Designing a nanobody against a putative methyltransferase from Chromatiaceae

The surface this binder covers combines strands, helix segments and loops, including the target's C-terminal tail. It offers a mixture of hydrophobic, polar and charged side chains.

The target sequence: MSVEHVRISCGIRILQQKHPLIRSLRKAGSEPTIYGTRVWQSSLMLIEYLREHPLIERQRIIEIGCGWGLVGIFCAKRFAADVLLTDVDEQVFPYALAHANLNEVTVQTERACFDSLAEASLRGRNVIVGADVCFWPELTSQLRRLIARAASFGIERVVIADPGRTTFMRLAEYCQRHFMATMTPYRMSTRTKSGGFILIVENLR

The starting nanobody: QVQLVESGGGLVQAGGSLRLSCAASGFIDRILIAAWYRQAPGKEREWVAAIRYSDDVEKYADSVKGRFTISRDNAKNTVYLQMNSLKPEDTAVYYCYVRSSSYYWGQGTQVTVSA

Structure prediction before any mutation:
Amino acid sequence: MSVEHVRISCGIRILQQKHPLIRSLRKAGSEPTIYGTRVWQSSLMLIEYLREHPLIERQRIIEIGCGWGLVGIFCAKRFAADVLLTDVDEQVFPYALAHANLNEVTVQTERACFDSLAEASLRGRNVIVGADVCFWPELTSQLRRLIARAASFGIERVVIADPGRTTFMRLAEYCQRHFMATMTPYRMSTRTKSGGFILIVENLR
Amino acid sequence: QVQLVESGGGLVQAGGSLRLSCAASGFIDRILIAAWYRQAPGKEREWVAAIRYSDDVEKYADSVKGRFTISRDNAKNTVYLQMNSLKPEDTAVYYCYVRSSSYYWGQGTQVTVSA
Repeated sequence: MSVEHVRISCGIRILQQKHPLIRSLRKAGSEPTIYGTRVWQSSLMLIEYLREHPLIERQRIIEIGCGWGLVGIFCAKRFAADVLLTDVDEQVFPYALAHANLNEVTVQTERACFDSLAEASLRGRNVIVGADVCFWPELTSQLRRLIARAASFGIERVVIADPGRTTFMRLAEYCQRHFMATMTPYRMSTRTKSGGFILIVENLR
Repeated sequence: QVQLVESGGGLVQAGGSLRLSCAASGFIDRILIAAWYRQAPGKEREWVAAIRYSDDVEKYADSVKGRFTISRDNAKNTVYLQMNSLKPEDTAVYYCYVRSSSYYWGQGTQVTVSA
């Protein structure tokens, strides 16, 4: 695999848009929506956060709205986690699996929206992670329902990174009222004046 | 590395009381949440009580509501669990959990409630 057009961030290798493999995936007809064709700042922010604030090793983790799956791949690589990548757009999975292979980790994939994420997929999992997954008002409602369902199936923690969208702020207010949750600002050390917020919902069952 | 140390566990008769304490071995900046968990033999670890430092909101598991009280003392950097009306079912190892920007767990203290 060519090393040209590969960036390393927080110990993960990330394919750039010019990389031959990315171009090959596009020619093969894997054309995700605009949301699934780039590395989002919130994914990099959450990866940096988790590098500095590690999860417990060998946990079973779901990444929601995974796109290229970089947060989940980081967790698999750094924490030896058992990772399920989920997204509504299955066209992202060839890119996510390419990144998993590039980083020498194995992940599972499942096409699902937040409301359709199966009970079987939630059961036995410890943590949900997501980056920039709350960008429309309907997603606020869907995430509220997902967080409640996840708690009922024993998910210990939900960690969501966001640039500070109004829809996300509403989700964070709801979570702080109905769960033991916190939302804190985070400034990235790797990008001057870049940052956002980390919402953490603790499952108190 | 900062460690959490639980104390106050022991053997007590049903109906009795115990007060658990959790202290950090060093400084933890900006604690956001503290909680108590427990694990009985042959069972999974379960949450018991939590307190959020920003607004002192307390939450309790249904099995302990009205009997247990979580509290904190900022001057002593200590978290407490007051356990009243103890039942044999409360027998477990009790763990302290603190979250700041990082996650901290104690090693646990045994609570045994005899009939």

Residues are numbered sequentially along each chain, without an antibody numbering scheme. Binding has not been measured, and every structure and outcome here is a computed prediction. Each design makes one mutation in the incumbent, the best design so far.

We begin with Ser101Leu in the binder's CDR3, where the backbone hydrogen-bonds to target His53. The mutation is predicted to boost binding greatly, and this design becomes the incumbent. Leucine lies against target Tyr49, His53 and Thr184, and the backbone hydrogen bond moves to Tyr49. The larger, nonpolar side chain probably covers surface that serine leaves exposed.

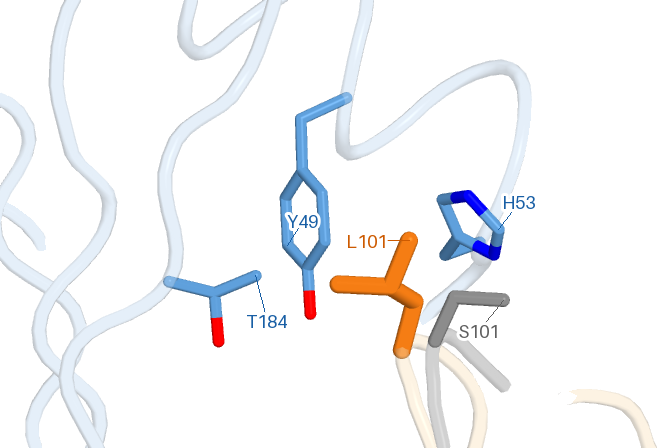
Ser101Leu beside target Tyr49, His53 and Thr184, with the old side chain gray, the new one orange and the target's residues blue. The close-ups each come from a single predicted structure, whose polar contacts are dashed; the text counts only contacts that most of the models share.

Two residues along, binder Tyr103 rests against target Leu55 and Arg157. With Tyr103Phe the modelled interface improves, so the mutation joins Leu101 in the incumbent. Phenylalanine keeps those neighbors and adds target Tyr49, His53 and Ile200, while binder Tyr37 and Arg45 reach target Glu156. Without a hydroxyl to accommodate, the ring probably settles better into this largely nonpolar pocket.

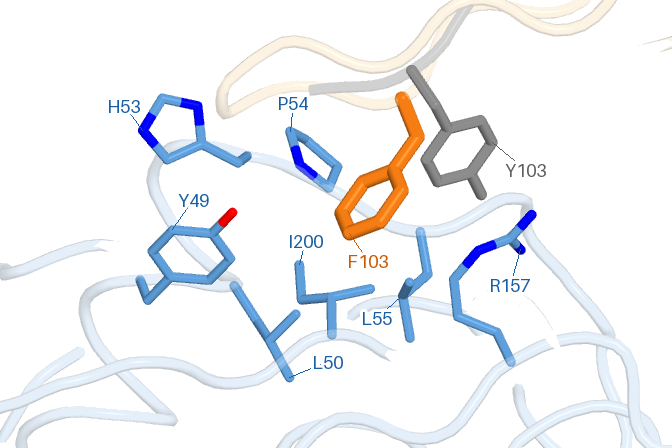
Tyr103Phe among target Tyr49, His53, Leu55, Arg157 and Ile200.

Ile51Val shortens a binder CDR2 residue that only grazes target Met180. Predicted binding is essentially unchanged, and the incumbent stays. Valine makes the same glancing contact, suggesting that this side chain contributes little to the interface.

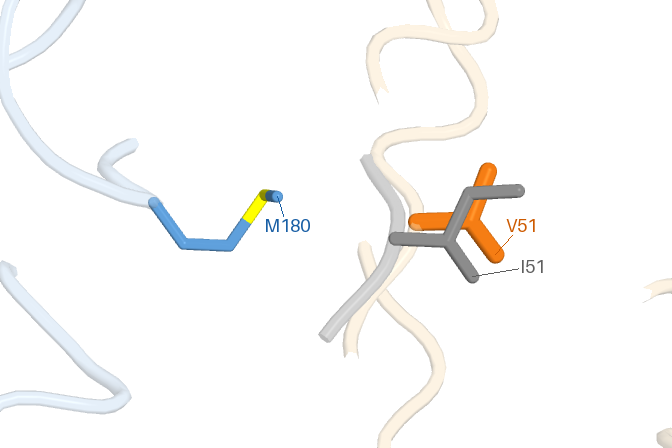
Ile51Val near target Met180.

Phe103Asp puts a negative charge in place of the binder ring lying among target Tyr49, His53, Leu55, Arg157 and Ile200. This design is predicted to bind far more weakly. Aspartate forms a salt bridge with Arg157 but gives up the ring's packing, and the binder's contacts with target Glu156 disappear. The charge pair apparently cannot compensate for an emptied pocket.

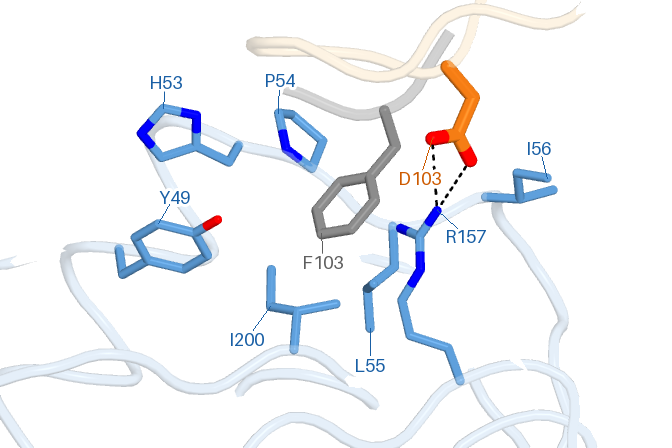
Phe103Asp with target Tyr49, His53, Leu55, Arg157 and Ile200.

Binder Arg99, also in CDR3, hydrogen-bonds to target Thr182, lies along Thr182 and Ile200, and forms a salt bridge with Glu202. Arg99Phe comes out behind in the prediction. The ring still touches Thr182 and Ile200, but it can supply neither the hydrogen bond nor the positive charge, which likely accounts for the loss.

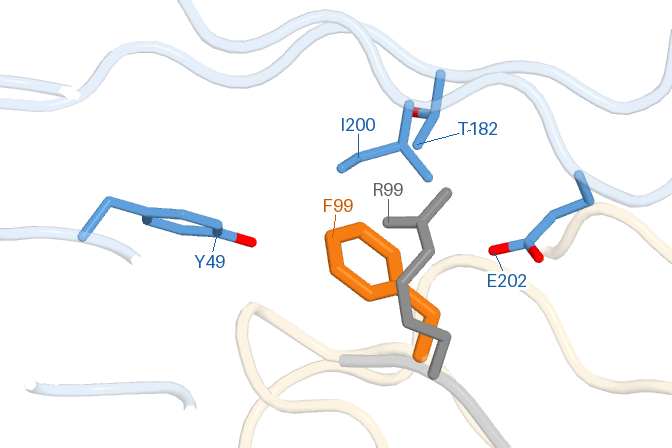
Arg99Phe with target Thr182, Ile200 and Glu202.

Next is Tyr97Asn, at a binder CDR3 tyrosine that both leans on and hydrogen-bonds to target Arg157 and Glu202. The modelled interface deteriorates sharply. Asparagine scarcely reaches Arg157, and new framework contacts with target Asn203 do not make up the difference. Although polar, it seems too short to span the two charged residues.

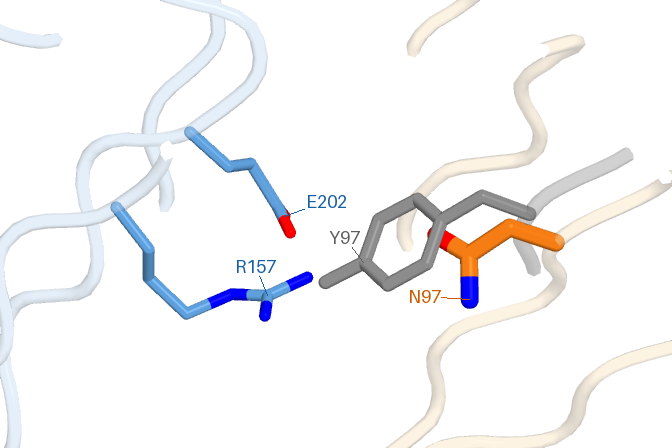
Tyr97Asn near target Arg157 and Glu202.

Binder Ser102, in CDR3, makes a hydrogen bond to target His53. After Ser102Tyr, predicted binding is much weaker. Tyrosine touches the histidine without hydrogen-bonding to it, and binder Ile33, Tyr37 and Tyr97 each lose a contact. A bulky ring here may disturb how the whole binder sits.

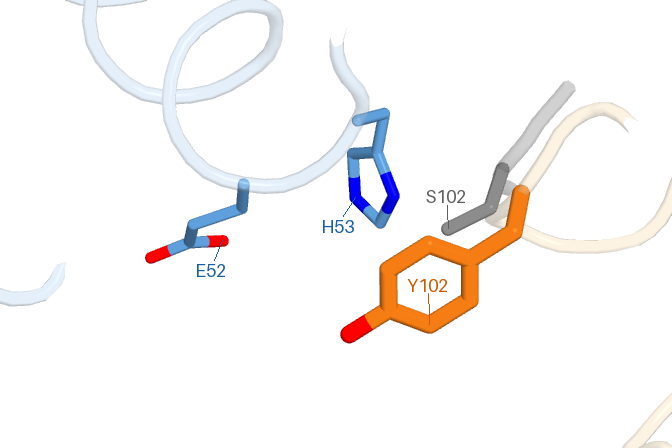
Ser102Tyr beside target Glu52 and His53.

In CDR2, binder Arg52 hydrogen-bonds to the backbone of target Gln176 and Ala181 and rests on Met180. Arg52Phe is predicted to diminish binding. The nanobody adopts a different pose, with phenylalanine against target Arg111, outside the original site. Since the ring cannot donate hydrogen bonds, the old pose has plausibly lost an anchor.

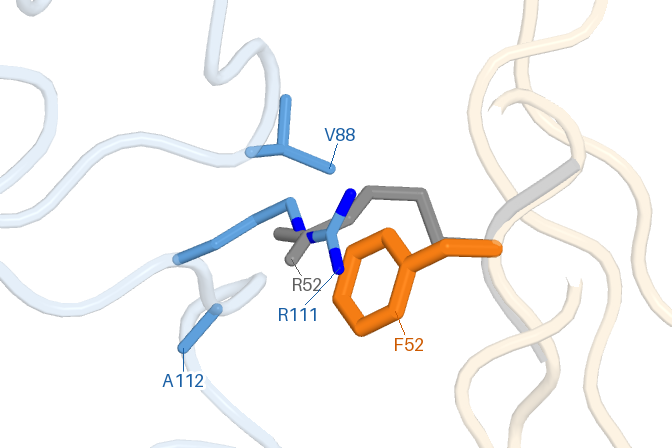
Arg52Phe with target Val88, Arg111 and Ala112, the incumbent overlaid on the variant's pose.

Leu32Ile alters a binder CDR1 residue that just brushes target Thr182 and Thr184. The design is predicted to bind more weakly. Isoleucine sits closer against Thr182, while binder Ile33, Trp47 and Leu101 lose their respective contacts with target Glu202, Leu204 and Thr184. Other contacts form, however, so these changes offer no clear explanation.

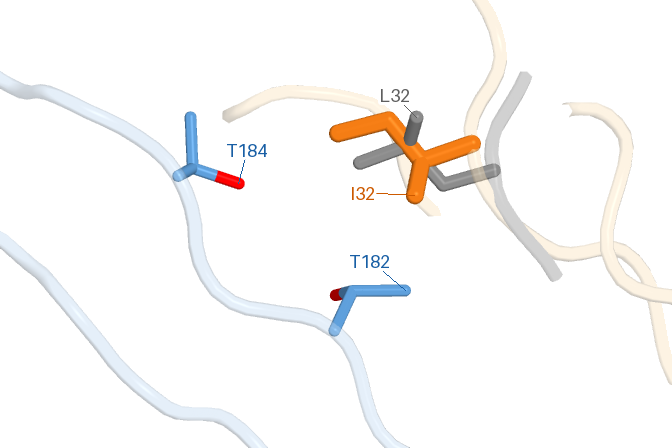
Leu32Ile near target Thr182 and Thr184.

Arg52Ile returns to the binder arginine that touches target Met180 and bonds to the backbone of Gln176 and Ala181. It comes out far behind in the prediction. No reliable pose emerges, so there are no new contacts to interpret. Like phenylalanine, isoleucine lacks side-chain hydrogen-bond donors, which fits the idea that arginine helps locate the binder.

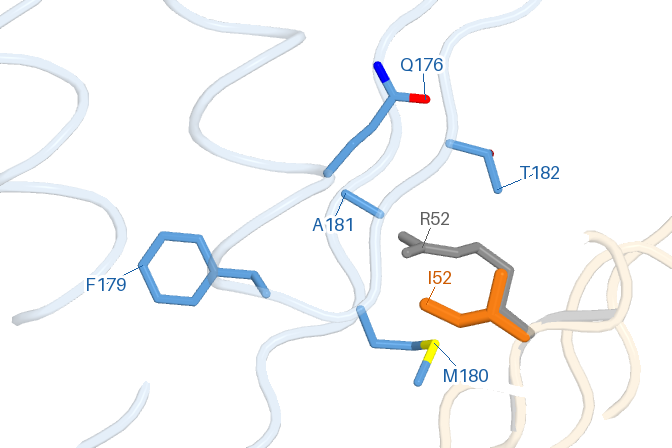
Arg52Ile overlaid on the incumbent's pose, with target Gln176, Met180 and Ala181.

Phe103Trp enlarges the binder ring surrounded by target Tyr49, His53, Leu55, Arg157 and Ile200. Predicted binding is weaker. Tryptophan hydrogen-bonds to the backbone of target His53 and Pro54 and retains Leu55, Arg157 and Ile200, but it no longer packs against Tyr49 or His53. Taken with tyrosine and aspartate, this suggests that fitting the pocket matters more than adding polar interactions.

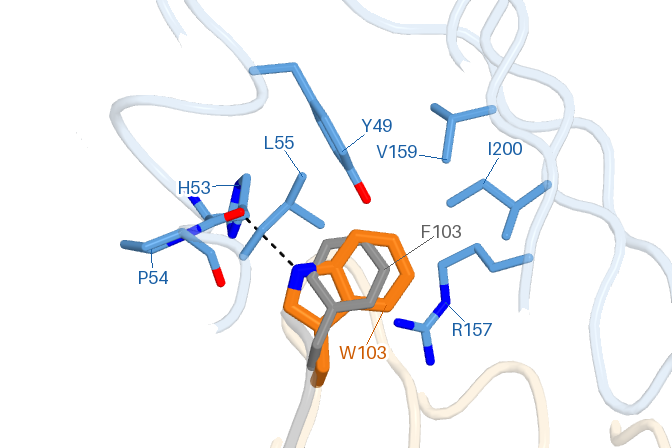
Phe103Trp among target Tyr49, His53, Pro54, Leu55, Arg157 and Ile200.

Binder Ala50, in CDR2, contacts target Met180 and Leu204. Ala50Pro comes out level in the prediction and is not carried forward. Proline keeps Met180 and trades Leu204 for target Asn203, to which binder Tyr37 and Trp47 now hydrogen-bond. Their contacts with target Glu156 and Leu204 are lost, so gains and losses may simply cancel.

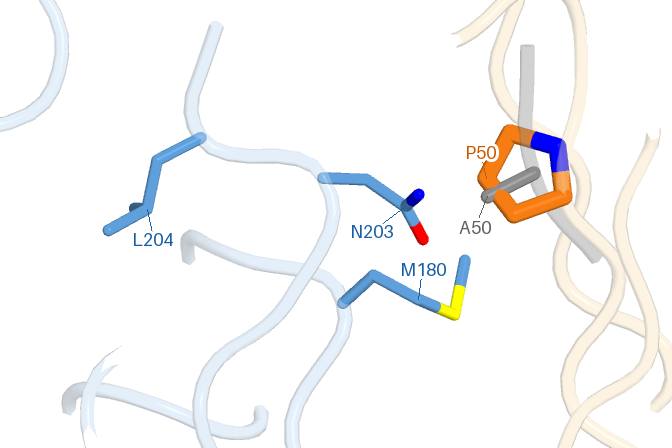
Ala50Pro with target Met180, Asn203 and Leu204.

Ser102Asn replaces the binder serine that hydrogen-bonds to target His53. The modelled interface holds steady, and the incumbent keeps serine. Asparagine preserves the hydrogen bond, which is probably why the modest increase in size is tolerated.

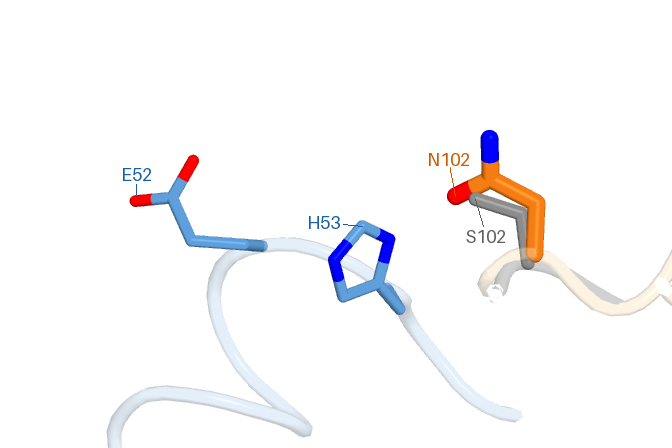
Ser102Asn beside target Glu52 and His53.

Ser102Leu changes the same binder partner of target His53 to a nonpolar residue. This is predicted to diminish binding greatly. Leucine makes only faint contact with target Pro54, the bond to His53 is gone, and neighboring Leu101 loses its backbone bond to target Tyr49. Because leucine and asparagine are similar in size, hydrogen bonding looks like the deciding property.

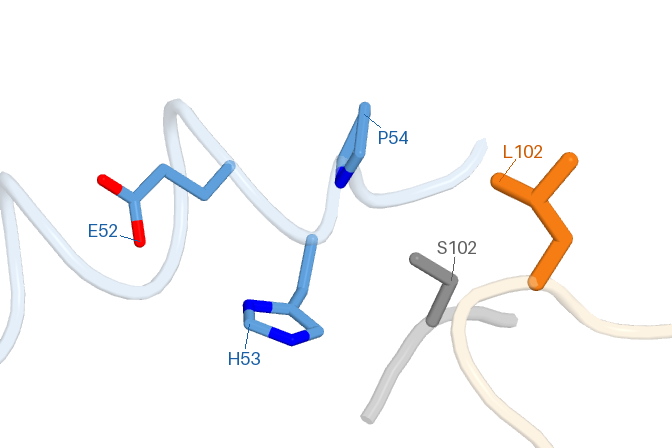
Ser102Leu near target Glu52, His53 and Pro54.

Leu101Tyr modifies the binder residue that touches target His53 and Thr184 and bonds through its backbone to Tyr49. The design is predicted to bind about as tightly as the incumbent, which stays. Tyrosine keeps these interactions, adds packing against target Tyr49 and Tyr186, and hydrogen-bonds to the backbone of Pro185. Either large side chain apparently covers this patch adequately; more contacts need not mean a better design.

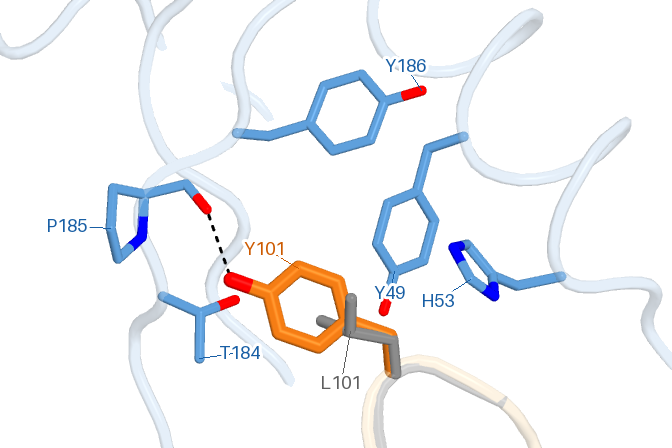
Leu101Tyr with target Tyr49, His53, Thr184, Pro185 and Tyr186.

Tyr97Leu swaps out the binder tyrosine that lies against and hydrogen-bonds to target Arg157 and Glu202. Predicted binding is far weaker. Leucine hardly meets either residue, the pose shifts, and binder Phe103 loses target Tyr49 and His53. Together with the asparagine result, this suggests that the position needs tyrosine's reach and hydrogen-bonding tip.

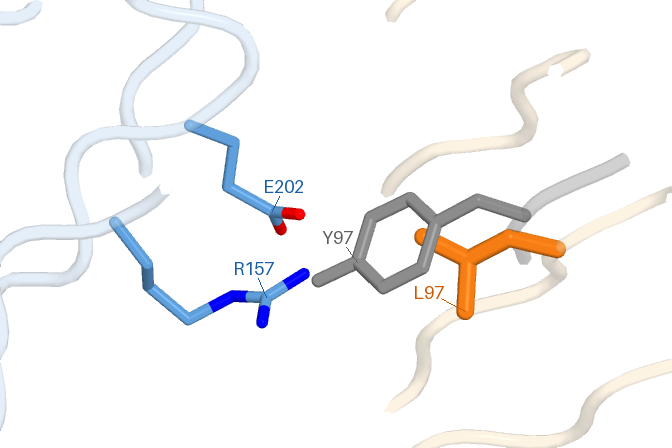
Tyr97Leu near target Arg157 and Glu202.

Arg99Val shortens the binder side chain that contacts target Ile200, hydrogen-bonds to Thr182 and pairs with Glu202. The modelled interface deteriorates severely. Valine touches only Glu202 and cannot balance its charge. Phenylalanine at least retains the packing against Thr182 and Ile200, which may explain its smaller penalty.

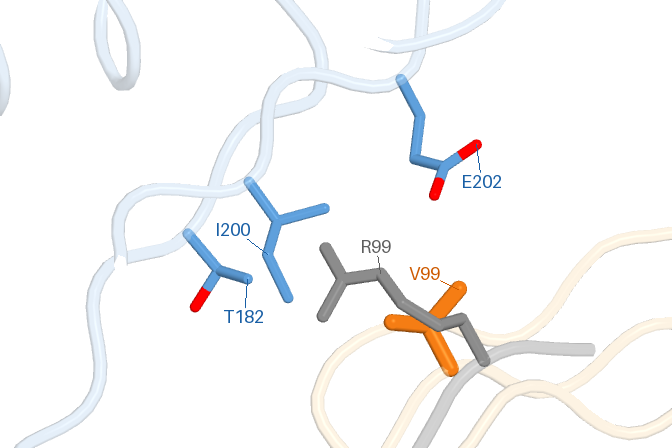
Arg99Val with target Thr182, Ile200 and Glu202.

The best design overall therefore carries Ser101Leu and Tyr103Phe. It is predicted to bind far more tightly than the starting nanobody, and its interface is modelled with confidence.

Its sequence: QVQLVESGGGLVQAGGSLRLSCAASGFIDRILIAAWYRQAPGKEREWVAAIRYSDDVEKYADSVKGRFTISRDNAKNTVYLQMNSLKPEDTAVYYCYVRSLSFYWGQGTQVTVSA

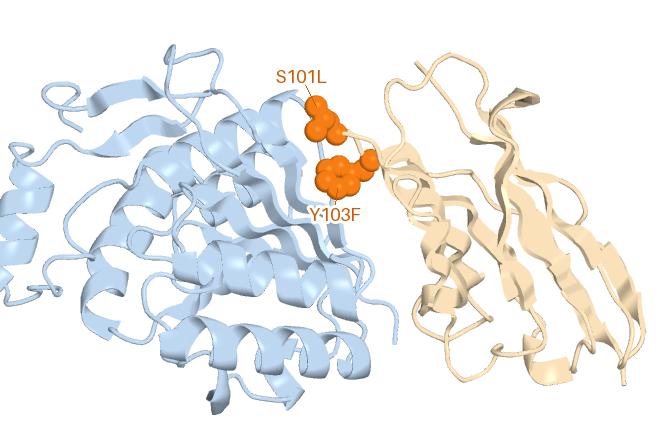
The final complex, with the target pale blue, the binder pale orange and the side chains that differ from the start shown as orange spheres.

For this target, the predictions favor a CDR3 that combines well-fitted packing with specific polar anchors. Binder position 101 suits a large side chain, leucine or tyrosine, over target His53 and Thr184. Position 103 does best with phenylalanine in the pocket of target Tyr49, His53, Leu55, Arg157 and Ile200. Between them, position 102 calls for a compact hydrogen-bonding partner for His53, serine or asparagine.

The predictions also favor keeping binder Tyr97 across target Arg157 and Glu202, binder Arg99 against Thr182 and Glu202, and binder Arg52 on the backbone of Gln176 and Ala181. Binder Ile33, Trp47, Ala50 and Lys59 complete the interface around target Met180 and Leu204, and positions 50 and 51 tolerate the mutations tried. What the predictions argue against is shortening the polar anchors or making them hydrophobic, placing leucine or tyrosine at 102, putting a negative charge or an oversized ring at 103, and exchanging Leu32 for isoleucine.